A Nanobody Against an AraC Family Regulator from Blautia

The target is an AraC family transcriptional regulator from Blautia, or perhaps one domain of it; proteins of this family typically bind DNA through helix-turn-helix motifs. The binder is a nanobody, a single antibody domain that reaches its target mainly through three loops, CDR1, CDR2 and CDR3. Everything told here, structures and outcomes alike, was computed, and no assay has tested any of it. Residues are numbered sequentially along each chain.

Target sequence: MYLQLEVNNIAASANVSPAYLSALFKKNQGISLSDFITSQRISAAARYLTTTTMSLKEISLKCGYANQYYFSTSFKKKMGITPSAYREQHT
Starting binder sequence: QVQLVESGGGLVQAGGSLRLSCAASGSISNAILVGWYRQAPGKQRELVAAIFLNNAIIYADSVKGRFTLSRDNAKNTVYLQMNSLKPEDTAVYYCNVSIGRNYWGQGTQVTVSS

Predicted complex (target, then binder):
């Protein structure tokens, strides 16, 4: 699911231009479509961290990140702590 | 494969209301996008309302405040409540589900008389 979650792919699914979709999404939701996608990926990652024994590498790939470094950076930026710390704190 | 069946269309006077339903043959909880489009005669199909990832809802400017999109995941059904209908809302309304690929319903006619 999250591997398909890119603005261009979503716009193609909706049969609209990426620019039109991005503008409409921000108007309706108050945040960018890119920020929304990031939030969804991080929410899914947090669930995997607390409900499974999956490695950080496996979680990063499952949530659609190119590599573990981008995942960890994005997660910490969004959640305020690293994925490892989050898992330890919530399990 | 997901099959979609729309219902609830019909003829209504301006200012009236209709509720469209779209029943899916399988789970739509993992869909990237679930929504409604419409196509008036001689016009291109346009987005009316959509739910992204069972979470964020967007509406076209022309319907915002009058139409409400909702879903019942237990019944694999999505609804479009259409209030304060106008003649310019006259169109065939199509349900769309994007999950791996796009699935479309057959369409249901909505006609709003003045």

In the starting model, CDR2 did most of the work. The binder's F52 lay among the target's I10, L21, F25 and F36, a greasy patch on its helices. L53 reached M1, L5, F36 and Q40, N55 touched F36, A56 met F25, Q29 and F36, and I58 covered L24, F25 and N28. The backbones of I57 and Y59 hydrogen-bonded to Q29 and N28, and D61 formed a salt bridge with K27. From CDR1, I32 touched L5 and L33 touched A14, while Y37 in the framework packed against A14 and hydrogen-bonded to its backbone. In CDR3, S98 and N102 both hydrogen-bonded to S13. This design was the first current lead, and each trial changed whichever design then held that place.

The first trial made I32R+G100F. I32 in CDR1 had rested on the target's L5, and G100 in CDR3 had no steady contact. The binder with I32R+G100F should bind the target less avidly than the current lead, by the model's estimate, so the starting design stayed. R32 moved to I10, F100 found no steady partner, F52 lost F36, and L53 lost M1 and L5. The lost greasy contacts in CDR2 probably account for some of the decline.

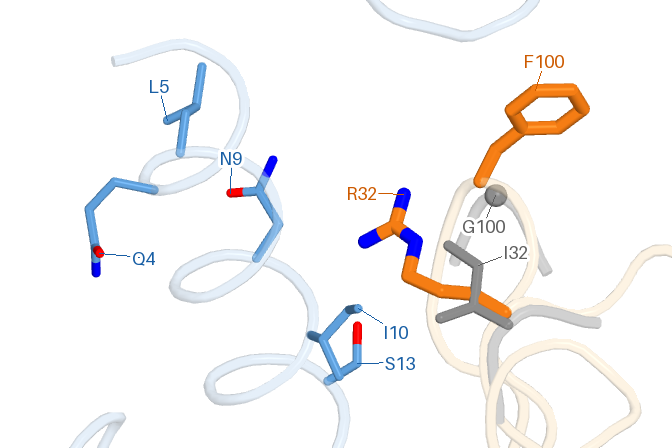
I32R and G100F near target residues Q4, L5, N9, I10 and S13, with the old side chains in gray, the new ones in orange and the target in blue. Each close-up shows one of several predicted models, with close polar atoms joined by dashes; the description keeps to bonds found in a majority of the models.

The second trial made I32R+F52I, again replacing the I32 that touched L5, and with it the F52 that lay among I10, L21, F25 and F36. The I32R+F52I variant's predicted binding to the target outperformed that of the current lead, and it became the new lead. R32 packed against N9 and I10, and I52 kept I10 and F25 but gave up L21 and F36. L33 added S13, while L53 gained I10 and lost M1, L5 and Q40. A smaller greasy side chain may sit more easily at position 52, though the two changes were not separated.

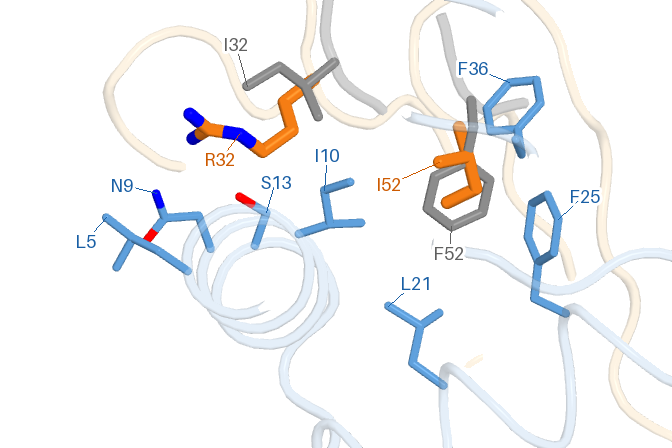
I32R and F52I near target residues L5, N9, I10, S13, L21, F25 and F36.

The third trial made N54Q+N55Q in CDR2. In the lead, N54 had no steady contact and N55 touched the target's F36 and Q40. With both changes, binding to the target held about steady, per model, and the lead was kept. Q55 stayed on F36 but no longer packed on Q40, while the backbone of L53 gained a hydrogen bond to Q40. Glutamine keeps asparagine's amide on a longer arm, which may be why little changed.

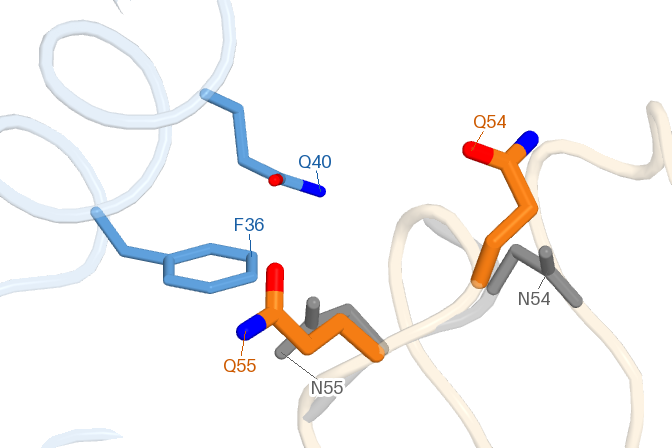
N54Q and N55Q near target residues F36 and Q40.

The fourth trial made L53M+I58Q+Y59S, all in CDR2. L53 had packed on the target's I10 and F36, I58 on F25 and N28, and Y59 had given a backbone hydrogen bond to N28. The binder with L53M+I58Q+Y59S should bind the target far less avidly than the current lead, according to the prediction, and was set aside. The model could not place the new residues dependably, so there are no contacts to explain the fall. One plausible factor is the polar glutamine where a greasy residue had faced F25.

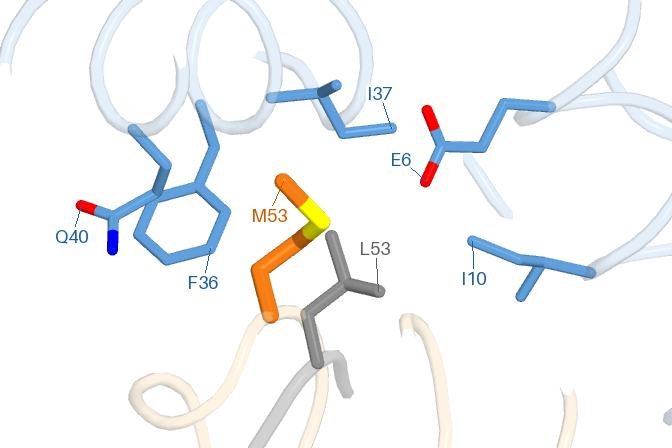
L53M near target residues E6, I10, F36, I37 and Q40.

The fifth trial made R32E+L33M in CDR1. R32 had packed on the target's N9 and I10, and L33 on S13 and A14. The R32E+L33M variant's predicted binding to the target underperformed that of the current lead, which remained in place. E32 now sat close to the target's E6, and M33 kept A14 but lost S13. L53 exchanged I10 for I37 and Q40, and I52 gained F36. Two negative charges near each other repel, a likely cost here, although L33M could also have contributed.

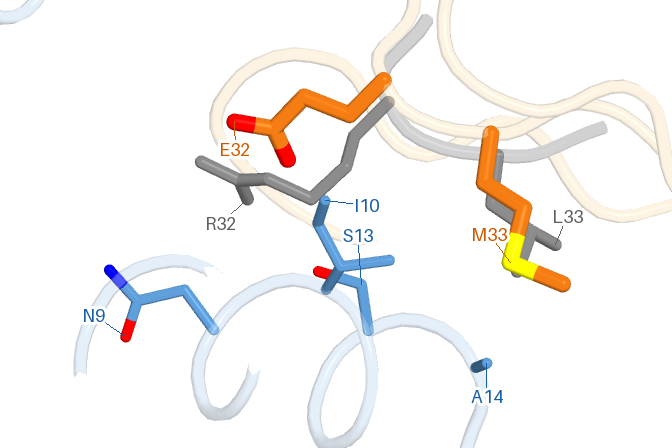
R32E and L33M near target residues N9, I10, S13 and A14.

The sixth trial made R32Q+L53M+I58H. The residues replaced had touched N9 and I10 (R32), I10 and F36 (L53), and F25 and N28 (I58) on the target. With these three changes, binding to the target dropped steeply, per model, and the lead did not change. The modelled pose was too uncertain to show what the new side chains touched. Losing the positive charge at position 32 may have hurt, but the trial cannot divide the blame.

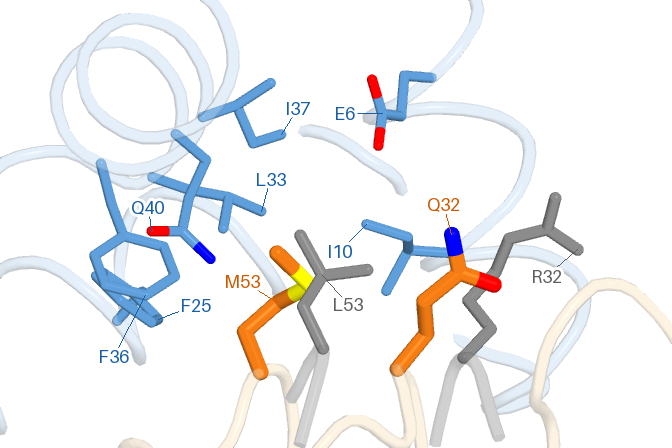
R32Q and L53M near target residues E6, I10, F25, L33, F36, I37 and Q40.

The seventh trial made L33P+I52W+L53F. L33 had packed on the target's S13 and A14, I52 on I10 and F25, and L53 on I10 and F36. The binder with L33P+I52W+L53F should bind the target far less avidly than the current lead, the model suggests, and went no further. The whole binder shifted. P33 met E6 and I10, W52 covered V7, I10, F25 and F36, and F53 touched F36 and Q40. The binder's Q44 gained a hydrogen bond to N15 and its W104 a contact with S13, but R32 lost N9 and I10, and Y37 lost its hydrogen bond to the backbone of A14. The added aromatic bulk probably helped push the binder out of place.

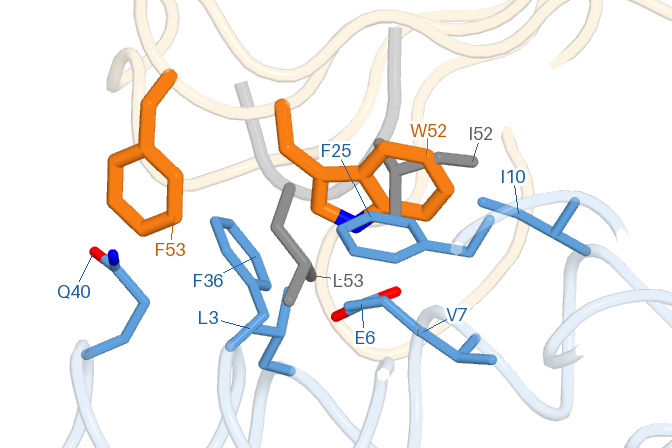
I52W and L53F near target residues L3, E6, V7, I10, F25, F36 and Q40.

The eighth trial made N55Y+I58M. N55 had touched the target's F36 and Q40, and I58 its F25 and N28. The N55Y+I58M variant's predicted binding to the target fell far below that of the current lead, which stood. Y55 held the same two partners, M58 added L21 and L24 to its own, L53 reached I37, and N102 packed on S13. Against that, L33 lost S13 and I52 lost F25. The contacts do not account for so large a drop.

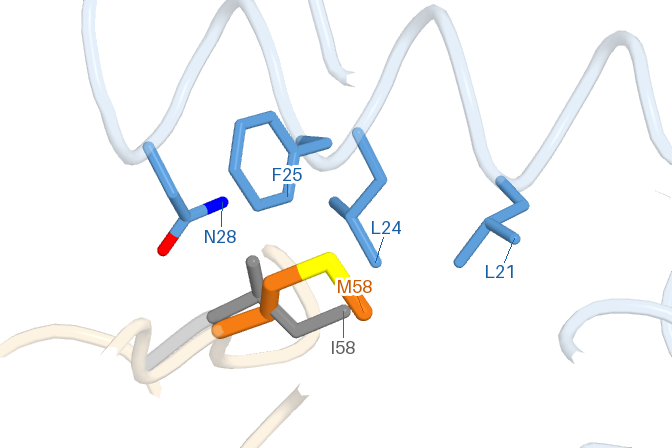
I58M near target residues L21, L24, F25 and N28.

The ninth trial made A56V+S98T. A56 in CDR2 had packed on the target's F25, Q29 and F36, and S98 in CDR3 had hydrogen-bonded to S13. With A56V+S98T, binding to the target dropped, per model, and the lead was retained. V56 kept all three partners, while T98 packed on S13 without the hydrogen bond. K64 gained N28, but R32 lost N9 and I10, and N55 lost F36. The missing polar contact with S13 is one likely cost.

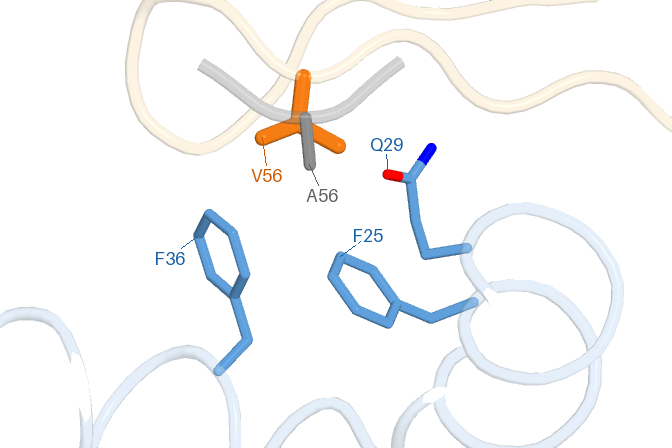
A56V near target residues F25, Q29 and F36.

The tenth trial made I52D+Y59F. I52 had packed on the target's I10 and F25, and the backbone of Y59 had hydrogen-bonded to N28. The binder with I52D+Y59F should bind the target far less avidly than the current lead, on the model's evidence, and was not carried forward. Neither new residue could be placed with confidence. A charged aspartate is poorly suited to a greasy patch, which probably weighed heavily.

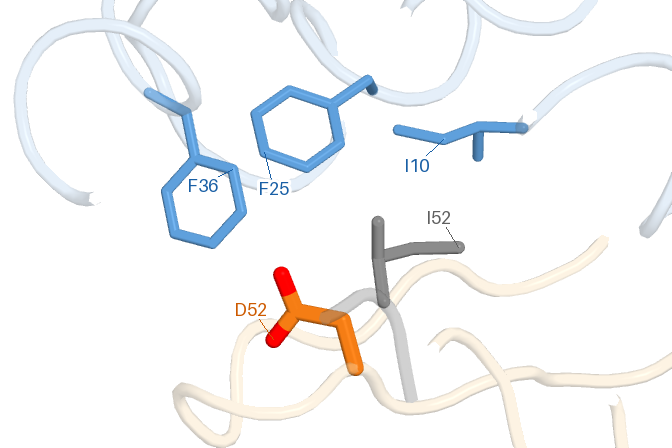
I52D, laid onto the earlier design's pose, near target residues I10, F25 and F36.

The eleventh trial made I52M+L53N+I58F. I52 had packed on the target's I10 and F25, L53 on I10 and F36, and I58 on F25 and N28. The I52M+L53N+I58F variant's predicted binding to the target was far weaker than that of the current lead, which held its place. No reliable arrangement emerged for the three residues. Polar N53 in place of a greasy leucine is a plausible part of the trouble.

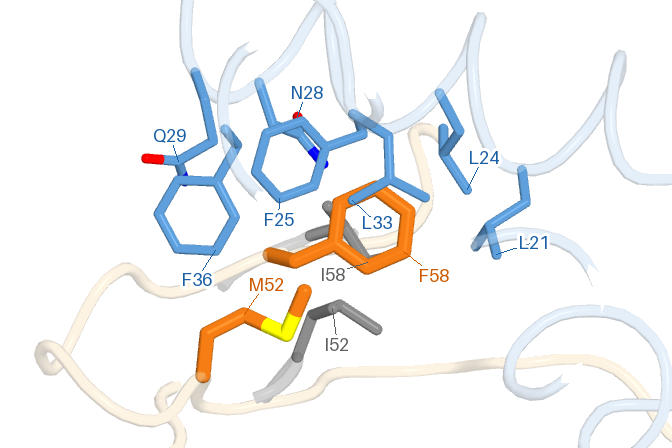
I52M and I58F near target residues L21, L24, F25, N28, Q29, L33 and F36.

The twelfth trial made I52P+N96I. I52 had packed on the target's I10 and F25, and N96 in CDR3 had only grazed S13. With I52P+N96I, binding to the target dropped sharply, per model, leaving the lead as it was. P52 kept F25 but lost I10, and I96 still only brushed S13. Y37 packed on N15 and hydrogen-bonded to its backbone, and I58 gained L24, but N55 lost F36 and Q40. Lost greasy contact at I10 may be part of the reason.

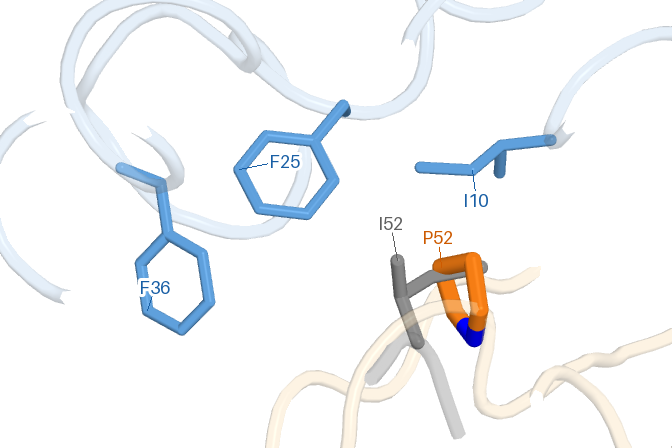
I52P near target residues I10, F25 and F36.

The thirteenth trial made R32Y+L53Y+I57V. R32 had packed on the target's N9 and I10, L53 on I10 and F36, and the backbone of I57 had hydrogen-bonded to Q29. The binder with R32Y+L53Y+I57V should bind the target less avidly than the current lead, as modelled, so the lead was unchanged. Y32 kept only I10. Y53 hydrogen-bonded to E6 and packed on E6, I10, F36, I37 and Q40, and V57 preserved its backbone bond. N102 gained S13, while L33 lost S13 and N55 lost Q40. Losing the charge at position 32 may have outweighed the fuller contacts at 53.

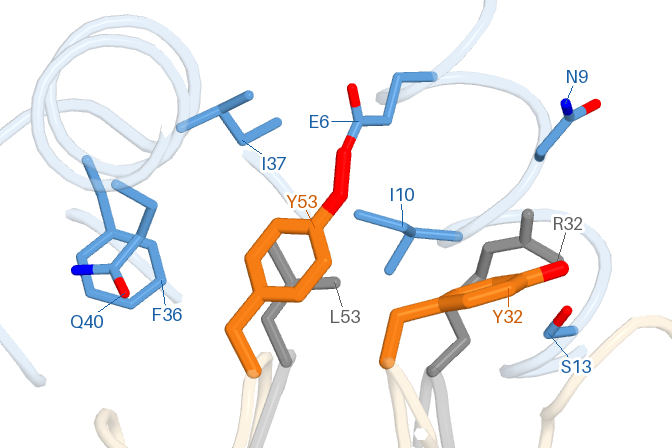
R32Y and L53Y near target residues E6, N9, I10, S13, F36, I37 and Q40.

The fourteenth trial made R32K+Y59F. R32 had packed on the target's N9 and I10, and Y59 had given its backbone hydrogen bond to N28. The R32K+Y59F variant's predicted binding to the target roughly paralleled that of the current lead, which was kept. K32 held I10 but not N9, and F59 retained the backbone bond. L53 gained I37 and L33 lost S13. Lysine preserves arginine's positive charge, which probably helped keep the balance.

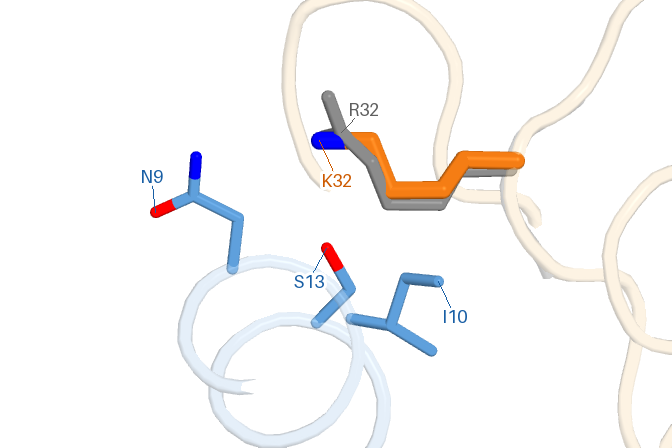
R32K near target residues N9, I10 and S13.

The fifteenth trial made I58Y+Y59N+N102Q. I58 had packed on the target's F25 and N28, the backbone of Y59 had hydrogen-bonded to N28, and N102 had lightly touched A12 and S13. With these changes, binding to the target dropped severely, per model, and the lead stayed. The new residues had no trustworthy placement. Larger, more polar Y58 may have suited the space beside F25 poorly, but nothing modelled confirms it.

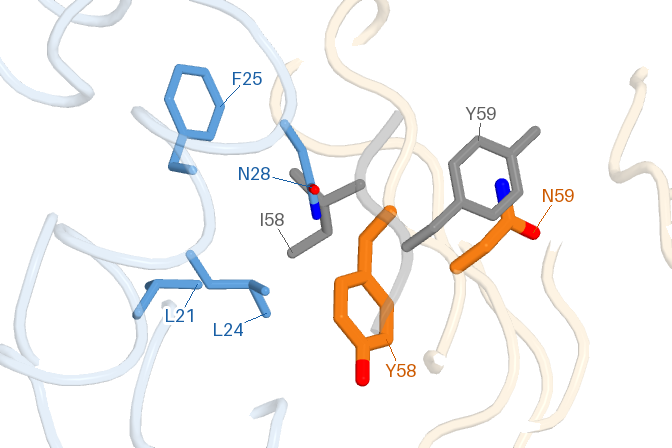
I58Y and Y59N near target residues L21, L24, F25 and N28.

The sixteenth trial made I52F+I57Y+I58H. I52 had packed on the target's I10 and F25, I57 had given a backbone hydrogen bond to Q29, and I58 had packed on F25 and N28. The binder with I52F+I57Y+I58H should bind the target far less avidly than the current lead, by prediction, and was dropped. Its contacts could not be modelled with confidence. Three compact greasy residues had become larger rings, and crowding is a reasonable guess.

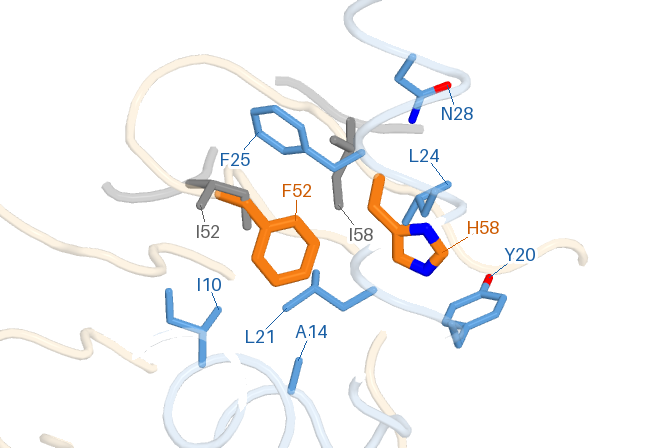
I52F and I58H near target residues I10, A14, Y20, L21, L24, F25 and N28.

The seventeenth trial made L53I+I58T+S98A. L53 had packed on the target's I10 and F36, I58 on F25 and N28, and S98 had hydrogen-bonded to S13. The L53I+I58T+S98A variant's predicted binding to the target underperformed that of the current lead, which remained. I53 kept its partners and added Q40. T58 exchanged F25 for L24, A98 barely met S13, and N55 lost F36 and Q40. Alanine cannot make the side-chain hydrogen bond that serine made, a likely share of the loss.

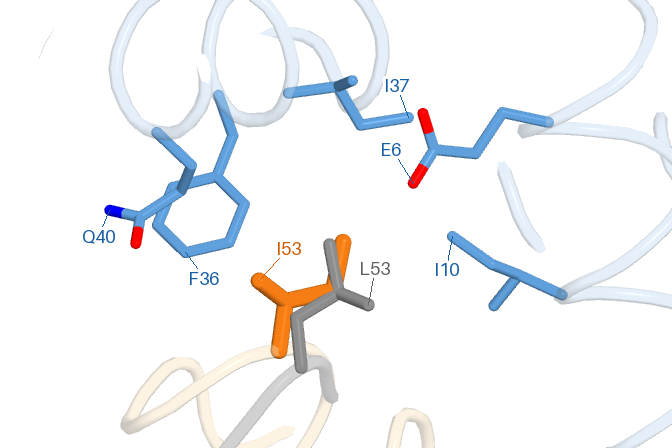
L53I near target residues E6, I10, F36, I37 and Q40.

The eighteenth trial made N55Q+S98D+N102L. N55 had packed on the target's F36 and Q40, S98 had hydrogen-bonded to S13, and N102 had lightly touched A12 and S13. With N55Q+S98D+N102L, binding to the target rose, per model, and this variant became the current lead. Q55 packed on F36 and hydrogen-bonded to Q40, D98 both hydrogen-bonded to and packed on S13, and L102 packed on S13. L47 reached V16, and L53 gained I37 and a backbone bond to Q40. R32 lost N9, and Y37 lost its hydrogen bond to the backbone of A14. Firmer contact around S13 probably helped, though the three changes were never separated.

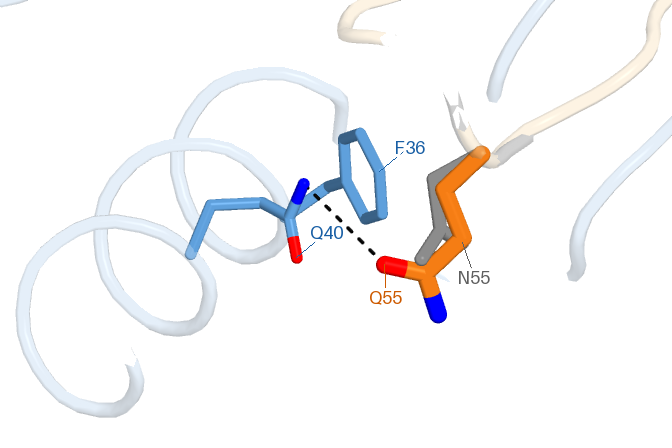
N55Q near target residues F36 and Q40.

This last lead is the overall best, and it is predicted to bind far better than the starting design. It carries I32R, F52I, N55Q, S98D and N102L.

Best binder sequence: QVQLVESGGGLVQAGGSLRLSCAASGSISNARLVGWYRQAPGKQRELVAAIILNQAIIYADSVKGRFTLSRDNAKNTVYLQMNSLKPEDTAVYYCNVDIGRLYWGQGTQVTVSS

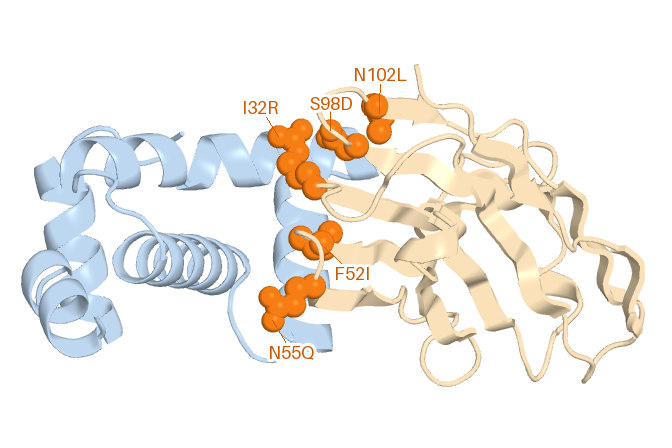
The whole complex, with the target in pale blue, the binder in pale orange, and the side chains that differ from the start as orange spheres.

What this target wants, as far as the predictions show, is a compact, greasy CDR2 set against I10, F25 and F36. They favor isoleucine at 52; tryptophan, phenylalanine, methionine, proline and aspartate all came with far weaker predicted binding. They also favor leucine at 53 and isoleucine at 58, since every replacement tried at either position belonged to a weaker variant, even where contacts were kept or added. Each came with other changes, so no single substitution is proved at fault.

At 32, the predictions favor a positive charge. Arginine was in both improved designs and lysine roughly held level, while glutamate, glutamine and tyrosine appeared only in weaker variants. Arginine was not enough by itself to rescue the variant with G100F. At 55, glutamine was tolerated once and was part of the best design, whereas tyrosine came with a large loss. Around S13, aspartate at 98 with leucine at 102 looks favorable as a pair, while threonine or alanine at 98 is best avoided.

The backbone bonds from 57 and 59 to Q29 and N28 are worth keeping; they survived I57V and, in one trial, Y59F. The salt bridge from D61 to K27 is also worth keeping, though D61 was never varied. The broadest caution is that more contacts did not reliably mean stronger predicted binding.